# Reading a nanobody interface on a bacterial MobA-type protein

The surface covered here has three parts. In the middle is a loop, Gly66 to Asp70, bordered by the greasy side chains of Phe33, Val39 and Phe40. To one side lie the chain start, Met1 to Asp4, and the stretch from Glu57 to Thr60. To the other are Tyr72, Val73 and the loop from Leu83 to Gly85. It is a mix of oily patches and acids.

The target is molybdopterin-guanine dinucleotide biosynthesis protein A from bacteria, perhaps only one domain of it. The binder is a nanobody. Nothing here was tested at the bench: structures and binding outcomes alike are a model's predictions. Residue numbers simply count along each chain.

Target: MDRDVVDVTRTGEYRLRLKFQDGTVGELDFAGFLSFSGVFAPLKDPAEFAKVRVDPELGTVVWPNGADLDPYVLYSRVTGAPLPGQA

Starting binder: QVQLQESGGGLVQAGGSLRLSCAASGNISSIYAAGWYRQAPGKERELVAGITRYGRTKYADSVKGRFTISRDNAKNTVYLQMNSLKPEDTAVYYCAVNDNYLAMFSGEFDYWGQGTQVTVSS

In silico complex, binder last:
Amino acid sequence: MDRDVVDVTRTGEYRLRLKFQDGTVGELDFAGFLSFSGVFAPLKDPAEFAKVRVDPELGTVVWPNGADLDPYVLYSRVTGAPLPGQA
Amino acid sequence: QVQLQESGGGLVQAGGSLRLSCAASGNISSIYAAGWYRQAPGKERELVAGITRYGRTKYADSVKGRFTISRDNAKNTVYLQMNSLKPEDTAVYYCAVNDNYLAMFSGEFDYWGQGTQVTVSS
């Protein structure tokens, strides 16, 4: 619930605009953010990356292959805020 | 190297409760997600519940409302409270963890416990 992603819009080949439940909005270029390995490997294809959606139950972005991203990580990248409890 | 030790399994009558524990040791500072899986004879192993470092949880539909996953990061321990147990919950339960900070529940689990038997009699 805290840091839920509530909206996603594609703004470039690997760029997404994210809106969080607290009203924060930001864009990320996922080409520089994701390594495109493991579950993320198919997303290197821009057509597959474009299929992103918000899953309201999980409170984050998901892709059809089941790939998901931690909303705390996304929020940290958008805002520069540190992750909770990270050393 | 992360080592996982499950405990709390056993025999219980239908309608009863059990609490599973999974104590992690070794190089544990990198644990991000933890989960409980189960495997019944002749069935594929399934995710029962998962929890992230930041408290997000996910449950299999068959256990929602009956099972609760939790974690104590100070003790590096993950718990599964199992209430209203049914014979269909009989399985070996495995604890698993990963260190994948990017994925929430879609990351592979790199470290697994040896499992603990849960048997629910009717």

In the starting model, the binder's third loop (CDR3) lay along the target's central loop, with Leu102 and Ala103 on the oily patch and Met104, Phe105 and Ser106 at Asp68. In CDR2, Arg56 reached Asp4 and Tyr54 covered Tyr72 and Pro84. This was the first incumbent, the design each new one had to beat.

## Around the target's Asp4 and Asp70

Introduced into the binder, Tyr32His and Arg56Lys gave a predicted affinity that was conserved, so the incumbent stayed. His32, in CDR1, kept the hydrogen bond and packing that Tyr32 had made with the target's Asp70. Lys56 kept the salt bridge with Asp4 but lost arginine's hydrogen bonds to the backbone of Asp2 and Leu58, gaining contact with Tyr72. Keeping the positive charge probably mattered most.

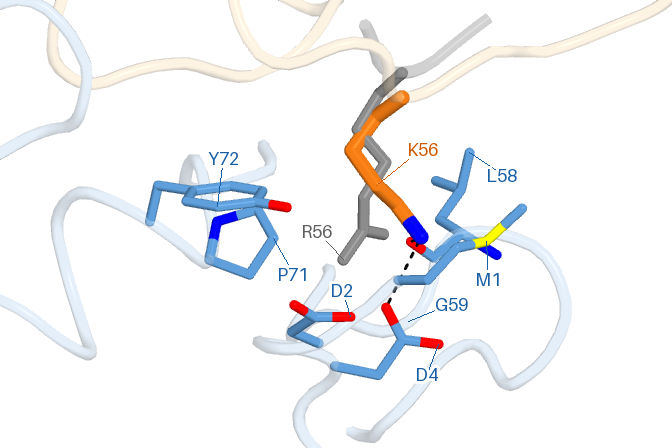
Arg56Lys beside the target's Asp4, Leu58 and Tyr72, with the old side chain gray, the new one orange and the target blue. Throughout, dashed lines are the polar contacts of just the one model drawn; only those that persist from model to model count as bonds in the text.

The next design combined Ser29Phe, Tyr32His, Ala103Val and Met104Arg. Predicted affinity following these mutations turned out lower, and the incumbent stayed. Met104 had packed on the target's Leu58 and Pro71, and Ala103 on Phe40; Ser29 had no steady contact. The model could not place the new side chains with confidence. A likely problem is arginine's charge where methionine had met an oily surface.

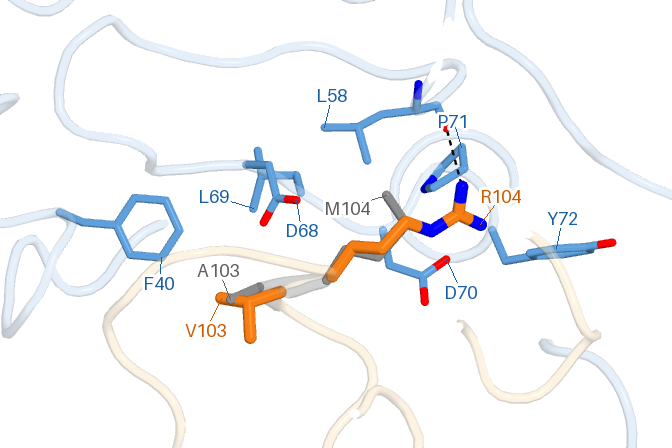
Met104Arg and Ala103Val near the target's Phe40, Leu58, Asp68 and Pro71.

Under Arg56Phe, Met104Lys and Ser106Met, the interface was predicted to become far weaker, and the incumbent was kept. Arg56 had paired with Asp4, while Ser106 had hydrogen-bonded to Asp68 through both its side chain and its backbone. The new contacts could not be modelled reliably. Still, phenylalanine has no charge to offer Asp4, and methionine cannot replace serine's hydroxyl, which together may account for much of the drop.

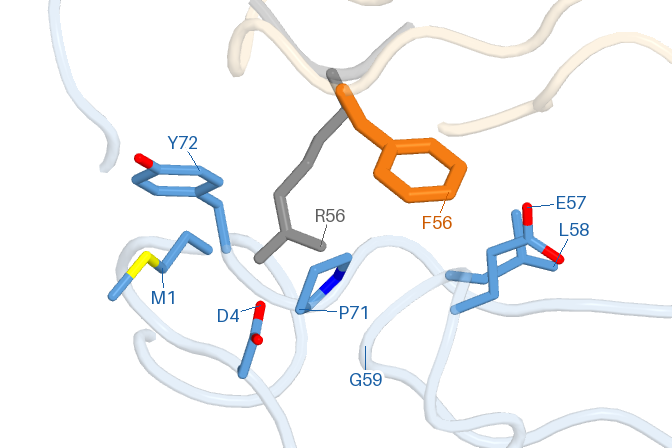
Arg56Phe, laid onto the earlier design's pose, near the target's Met1, Asp4, Leu58 and Tyr72.

The binder was then changed by Thr52His, Arg56Gln and Leu102Tyr. What followed for predicted binding was a large impairment, leaving the incumbent in place. Thr52 had only grazed the target's Asp70, but Leu102 had sat on Phe33 and Phe40, and Arg56 had held Asp4. No dependable placement emerged for the replacements. Glutamine is polar but uncharged, so it could not have restored the salt bridge; tyrosine's extra bulk may also have suited leucine's place poorly.

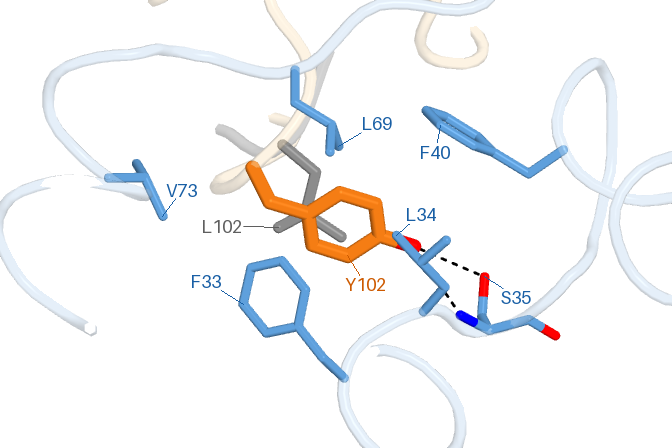
Leu102Tyr near the target's Phe33, Phe40 and Leu69.

## CDR3 along Asp68 and Phe40

Introducing Tyr54Leu, Tyr101Phe, Ala103Val and Ser106Asp was predicted to lower binding to the target by a wide margin, so the incumbent held. Tyr54 had covered Asp70, Tyr72, Leu83 and Pro84, while Tyr101 had made only light contact with Asp70 and Val73. The altered side chains had no trustworthy pose. One plausible culprit is Asp106, which would bring a negative charge up to the target's own Asp68.

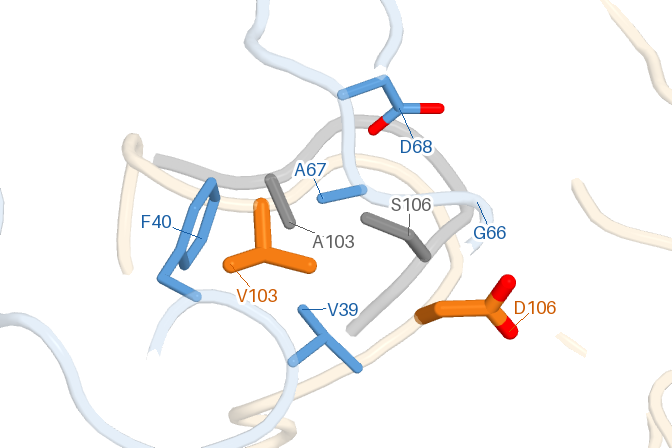
Ser106Asp and Ala103Val near the target's Val39, Phe40, Ala67 and Asp68.

The Tyr101Asp and Phe105Leu variant was compared with the incumbent. Its predicted binding was judged worse, and it was set aside. Phe105 had used its backbone to hydrogen-bond to Asp68, and Tyr101 had sat at the edge of the contact near Asp70. The model left both replacements uncertain. An aspartate near the target's Asp70 would be expected to meet like charge.

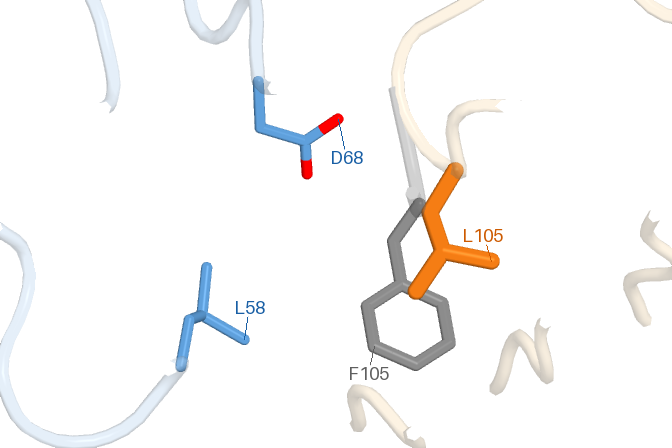
Phe105Leu near the target's Leu58 and Asp68.

Introduced into the binder, Ser30Ile, Asn100Asp and Ala103Thr gave a predicted affinity that was improved, and this design became the incumbent. Thr103 still packed on the target's Phe40, as alanine had. Positions 30 and 100 had no steady target contact before or after. Elsewhere, Tyr32 lost its contacts with Asp70, and Leu102 lost Phe40 but kept Phe33. The contacts therefore do not explain the gain, and none of the three mutations can be singled out.

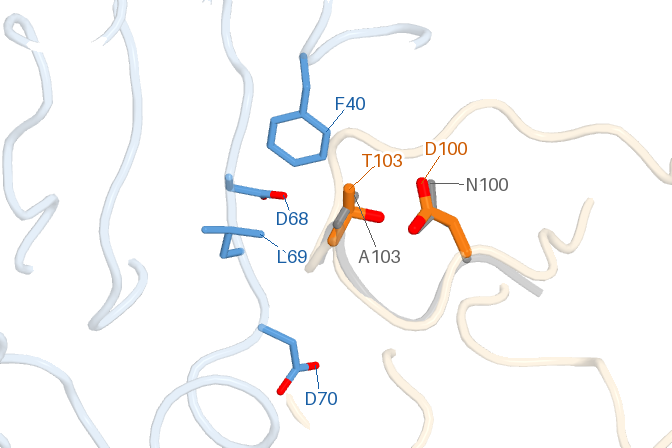
Ala103Thr and Asn100Asp near the target's Phe40, Asp68 and Asp70.

On that new background came Tyr32His and Phe109Trp. Predicted affinity following the pair turned out higher, making this the incumbent in turn. Tyr32 had been left without a steady contact, and His32 regained a hydrogen bond to the target's Asp70. Position 109 touched nothing steadily in either form. Arg56 also picked up packing on Tyr72, though the binder's Asp61 now sat near Glu57, a like charge. The recovered hydrogen bond is a reasonable partial explanation, but the tryptophan's share is unknown.

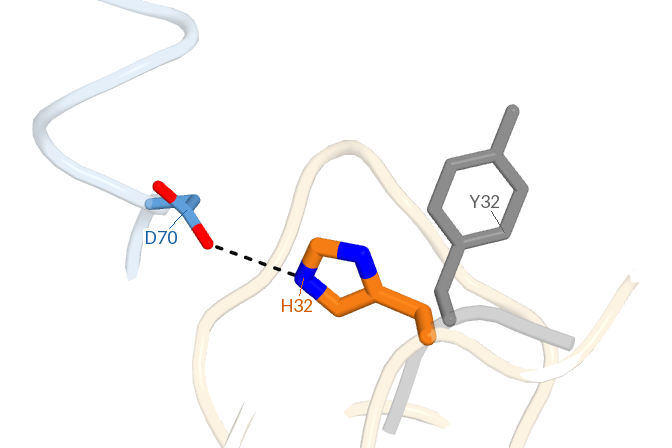
Tyr32His beside the target's Asp70.

Under Thr103Ser and Phe105Tyr, the interface was predicted to become far weaker, and the incumbent stayed. Thr103 had rested on the target's Phe40; Phe105 had packed on Leu58 while its backbone bonded to Asp68. Neither new side chain was placed with confidence. Serine lacks threonine's methyl group, so it may have covered the oily Phe40 less well.

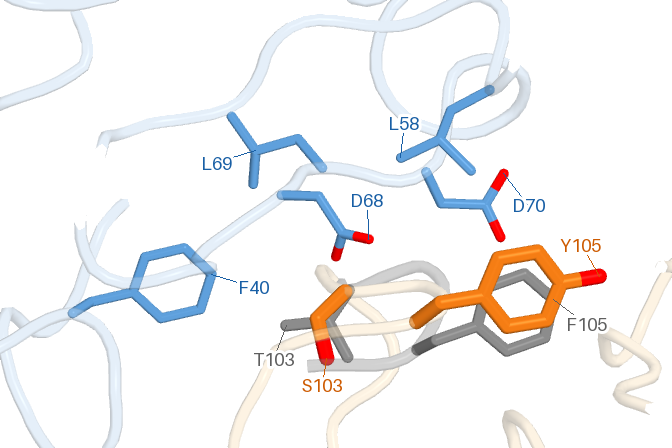
Thr103Ser and Phe105Tyr near the target's Phe40, Leu58 and Asp68.

## Leu102, Arg56 and their neighbors

The binder was next changed by Lys58His and Leu102Pro. What followed was a large predicted impairment, and the incumbent was retained. His58 stayed on the target's Leu58, as lysine had been. Pro102 kept its backbone bonds with Asp70 and even touched more of the oily patch: Phe33, Leu34, Phe40 and Leu69. Against that, His32 lost its hydrogen bond to Asp70, and Arg56 its packing on Met1. These losses look too modest to explain so large a fall.

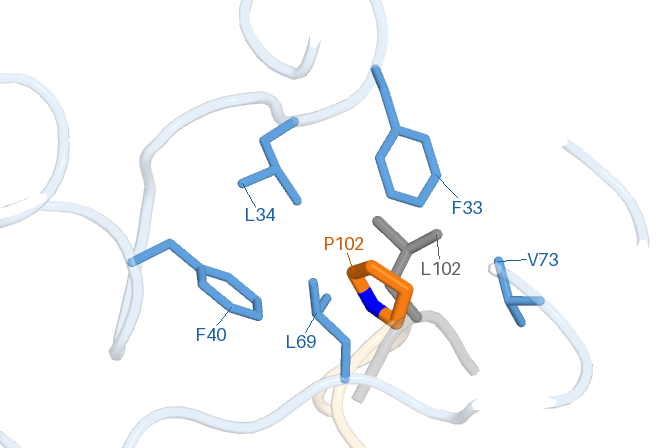
Leu102Pro near the target's Phe33, Leu34, Phe40 and Leu69.

Introducing Arg56Tyr and Phe105Tyr was predicted to lower binding to the target severely, so the incumbent stood. Tyr105 kept both the packing on Leu58 and the backbone bond to Asp68. Tyr56 hydrogen-bonded to Asp4 and packed on Pro71 and Tyr72, but arginine's salt bridge was gone, as was the one between the binder's Lys64 and the target's Glu57. Losing two charge pairs may well have outweighed the new aromatic contact.

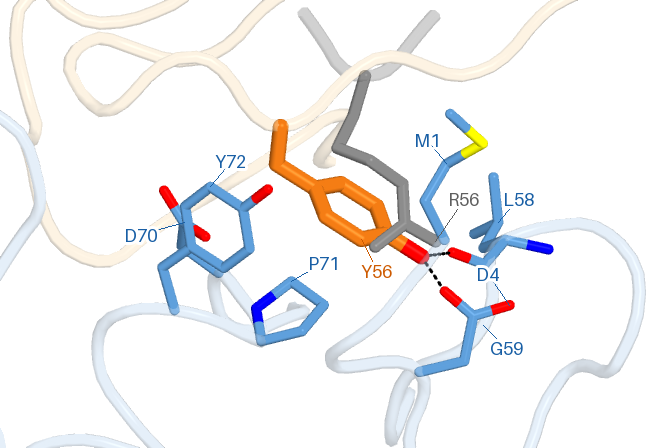
Arg56Tyr near the target's Asp4, Leu58, Pro71 and Tyr72.

The variant carrying Arg53Phe, Tyr101Asn, Leu102Arg and Thr103Gln was compared with the incumbent. Its predicted binding was judged far worse, and it was not carried forward. Phe53 packed on the target's Gly85, Asn101 on Val73 and Gln103 on Phe40. Arg102 still lay on Phe33 and added a hydrogen bond to its backbone. With so many contacts kept, the list does not fully explain the drop, though a charged side chain on an oily patch is a likely cost.

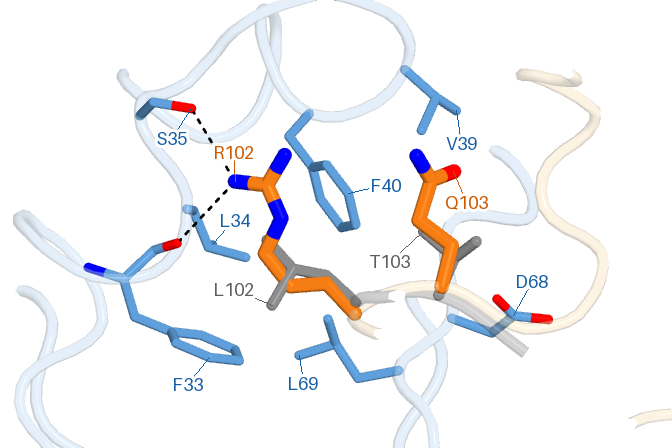
Leu102Arg and Thr103Gln near the target's Phe33, Phe40 and Asp68.

Introduced into the binder, Tyr54Arg, Leu102Asp and Ser106Gly gave a predicted affinity that was badly compromised; the incumbent remained. Arg54 held on to Tyr72 but lost Asp70 and Pro84. Asp102 no longer packed on Phe33, and Gly106 kept only backbone bonds to Asp68. The shared theme is probably lost side-chain contact: glycine has no hydroxyl, and aspartate is a poor match for an oily ring.

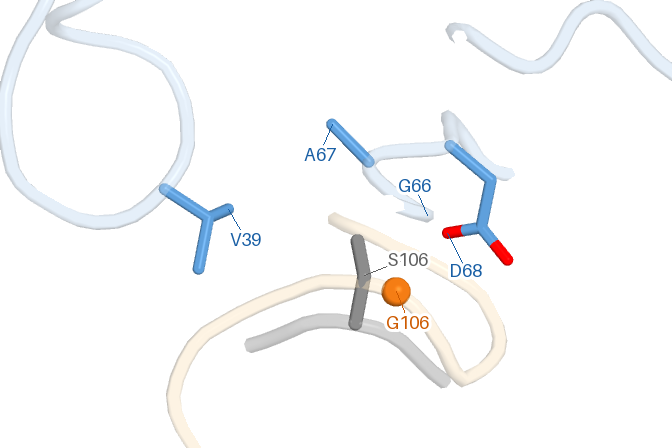
Ser106Gly near the target's Val39, Ala67 and Asp68.

## Phe105, position 101 and Tyr54

Another design paired Thr103Pro with Phe105Tyr. Predicted affinity following these mutations turned out much lower, and the incumbent was kept. The residues replaced were the threonine on the target's Phe40 and the phenylalanine on Leu58. The model gave no reliable position for either newcomer. Proline stiffens a backbone, which might have disturbed a loop that bonds through its backbone next door.

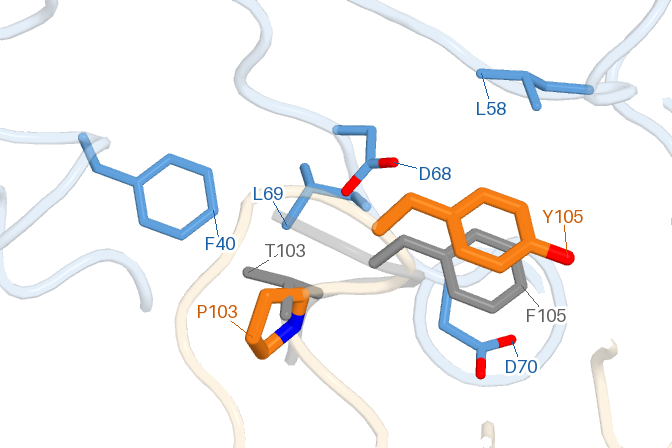
Thr103Pro and Phe105Tyr near the target's Phe40, Leu58 and Asp68.

Under Ser29Gly, Asn98Lys, Asp99Leu and Tyr101Pro, the interface was predicted to become stronger, and this design took over as the incumbent. Tyr101 had only skimmed Asp70 and Val73; Pro101 packed on Val73 and Leu83, a sensible match of oily surfaces. The other three positions made no steady target contact. Nearby, His32 added packing on Asp70, and Tyr54 gained a hydrogen bond to the backbone of Pro84. Proline may have helped, but the four mutations were never separated.

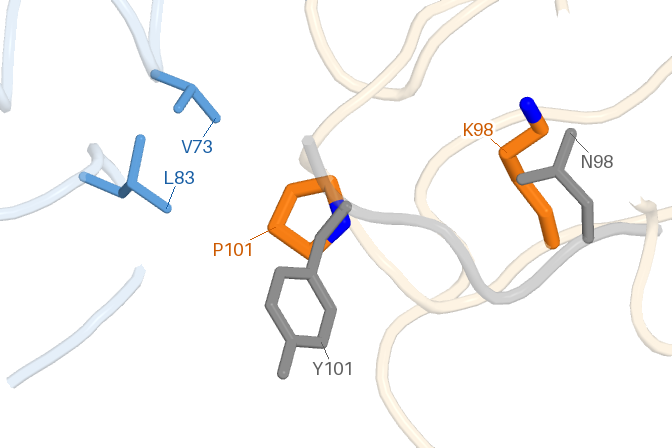
Tyr101Pro and Asn98Lys near the target's Val73 and Leu83.

Finally, the binder was changed by Tyr54Asp, Lys58Tyr, Thr103Ser and Phe105Val. What followed for predicted binding was a large impairment, so the incumbent survived. Tyr54 had packed on Tyr72 and Pro84, and Lys58 and Phe105 had both touched the target's Leu58. The replacements could not be placed with any certainty. Aspartate is small and charged, so it could hardly stand in for tyrosine's broad ring.

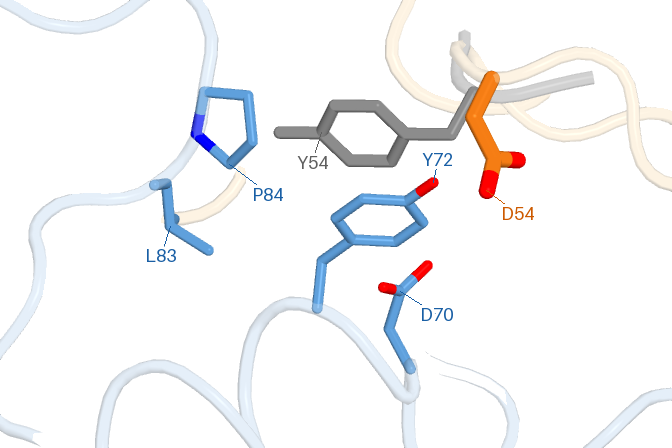
Tyr54Asp, laid onto the earlier design's pose, near the target's Asp70, Tyr72, Leu83 and Pro84.

The overall best was therefore the design that introduced Pro101, predicted to bind far better than the starting binder.

Final binder: QVQLQESGGGLVQAGGSLRLSCAASGNIGIIHAAGWYRQAPGKERELVAGITRYGRTKYADSVKGRFTISRDNAKNTVYLQMNSLKPEDTAVYYCAVKLDPLTMFSGEWDYWGQGTQVTVSS

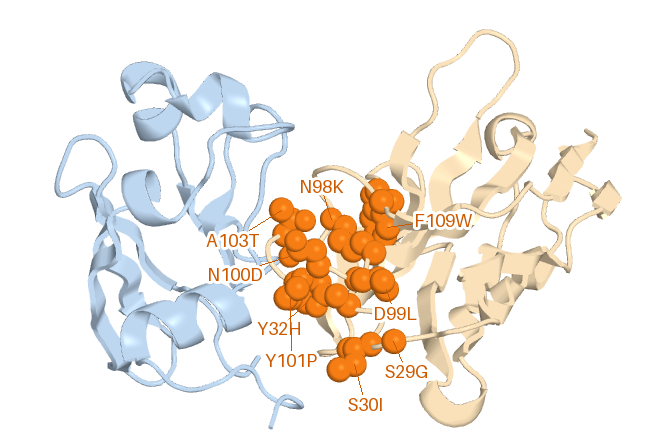
The whole final complex, target pale blue and binder pale orange, with side chains that differ from the start shown as orange spheres.

## What this target wants from a binder

The predictions favor a positive charge at binder position 56, facing the target's Asp4. Lysine held its own there, while designs with phenylalanine, glutamine or tyrosine fell far behind, always alongside other mutations. Position 54 favors tyrosine against Tyr72 and Pro84; leucine, arginine and aspartate all appeared in much weaker designs.

In CDR3, Leu102 suits the oily patch around Phe33, and every design that replaced it fared far worse. Ser106 looks similarly hard to replace beside Asp68, and an acid there is best avoided. Met104 and Phe105 also favor being left alone, although the evidence comes only from combined mutations. At 103, threonine sat in the designs that advanced, while valine, serine, glutamine and proline did not.

Two positions seem more open. Histidine at 32 can reach Asp70, but its designs ranged from worse to better depending on their companions. Proline at 101 fits Val73 and Leu83, where phenylalanine, aspartate and asparagine came with losses. The gains also included changes that touched nothing, a reminder that contacts tell only part of the story.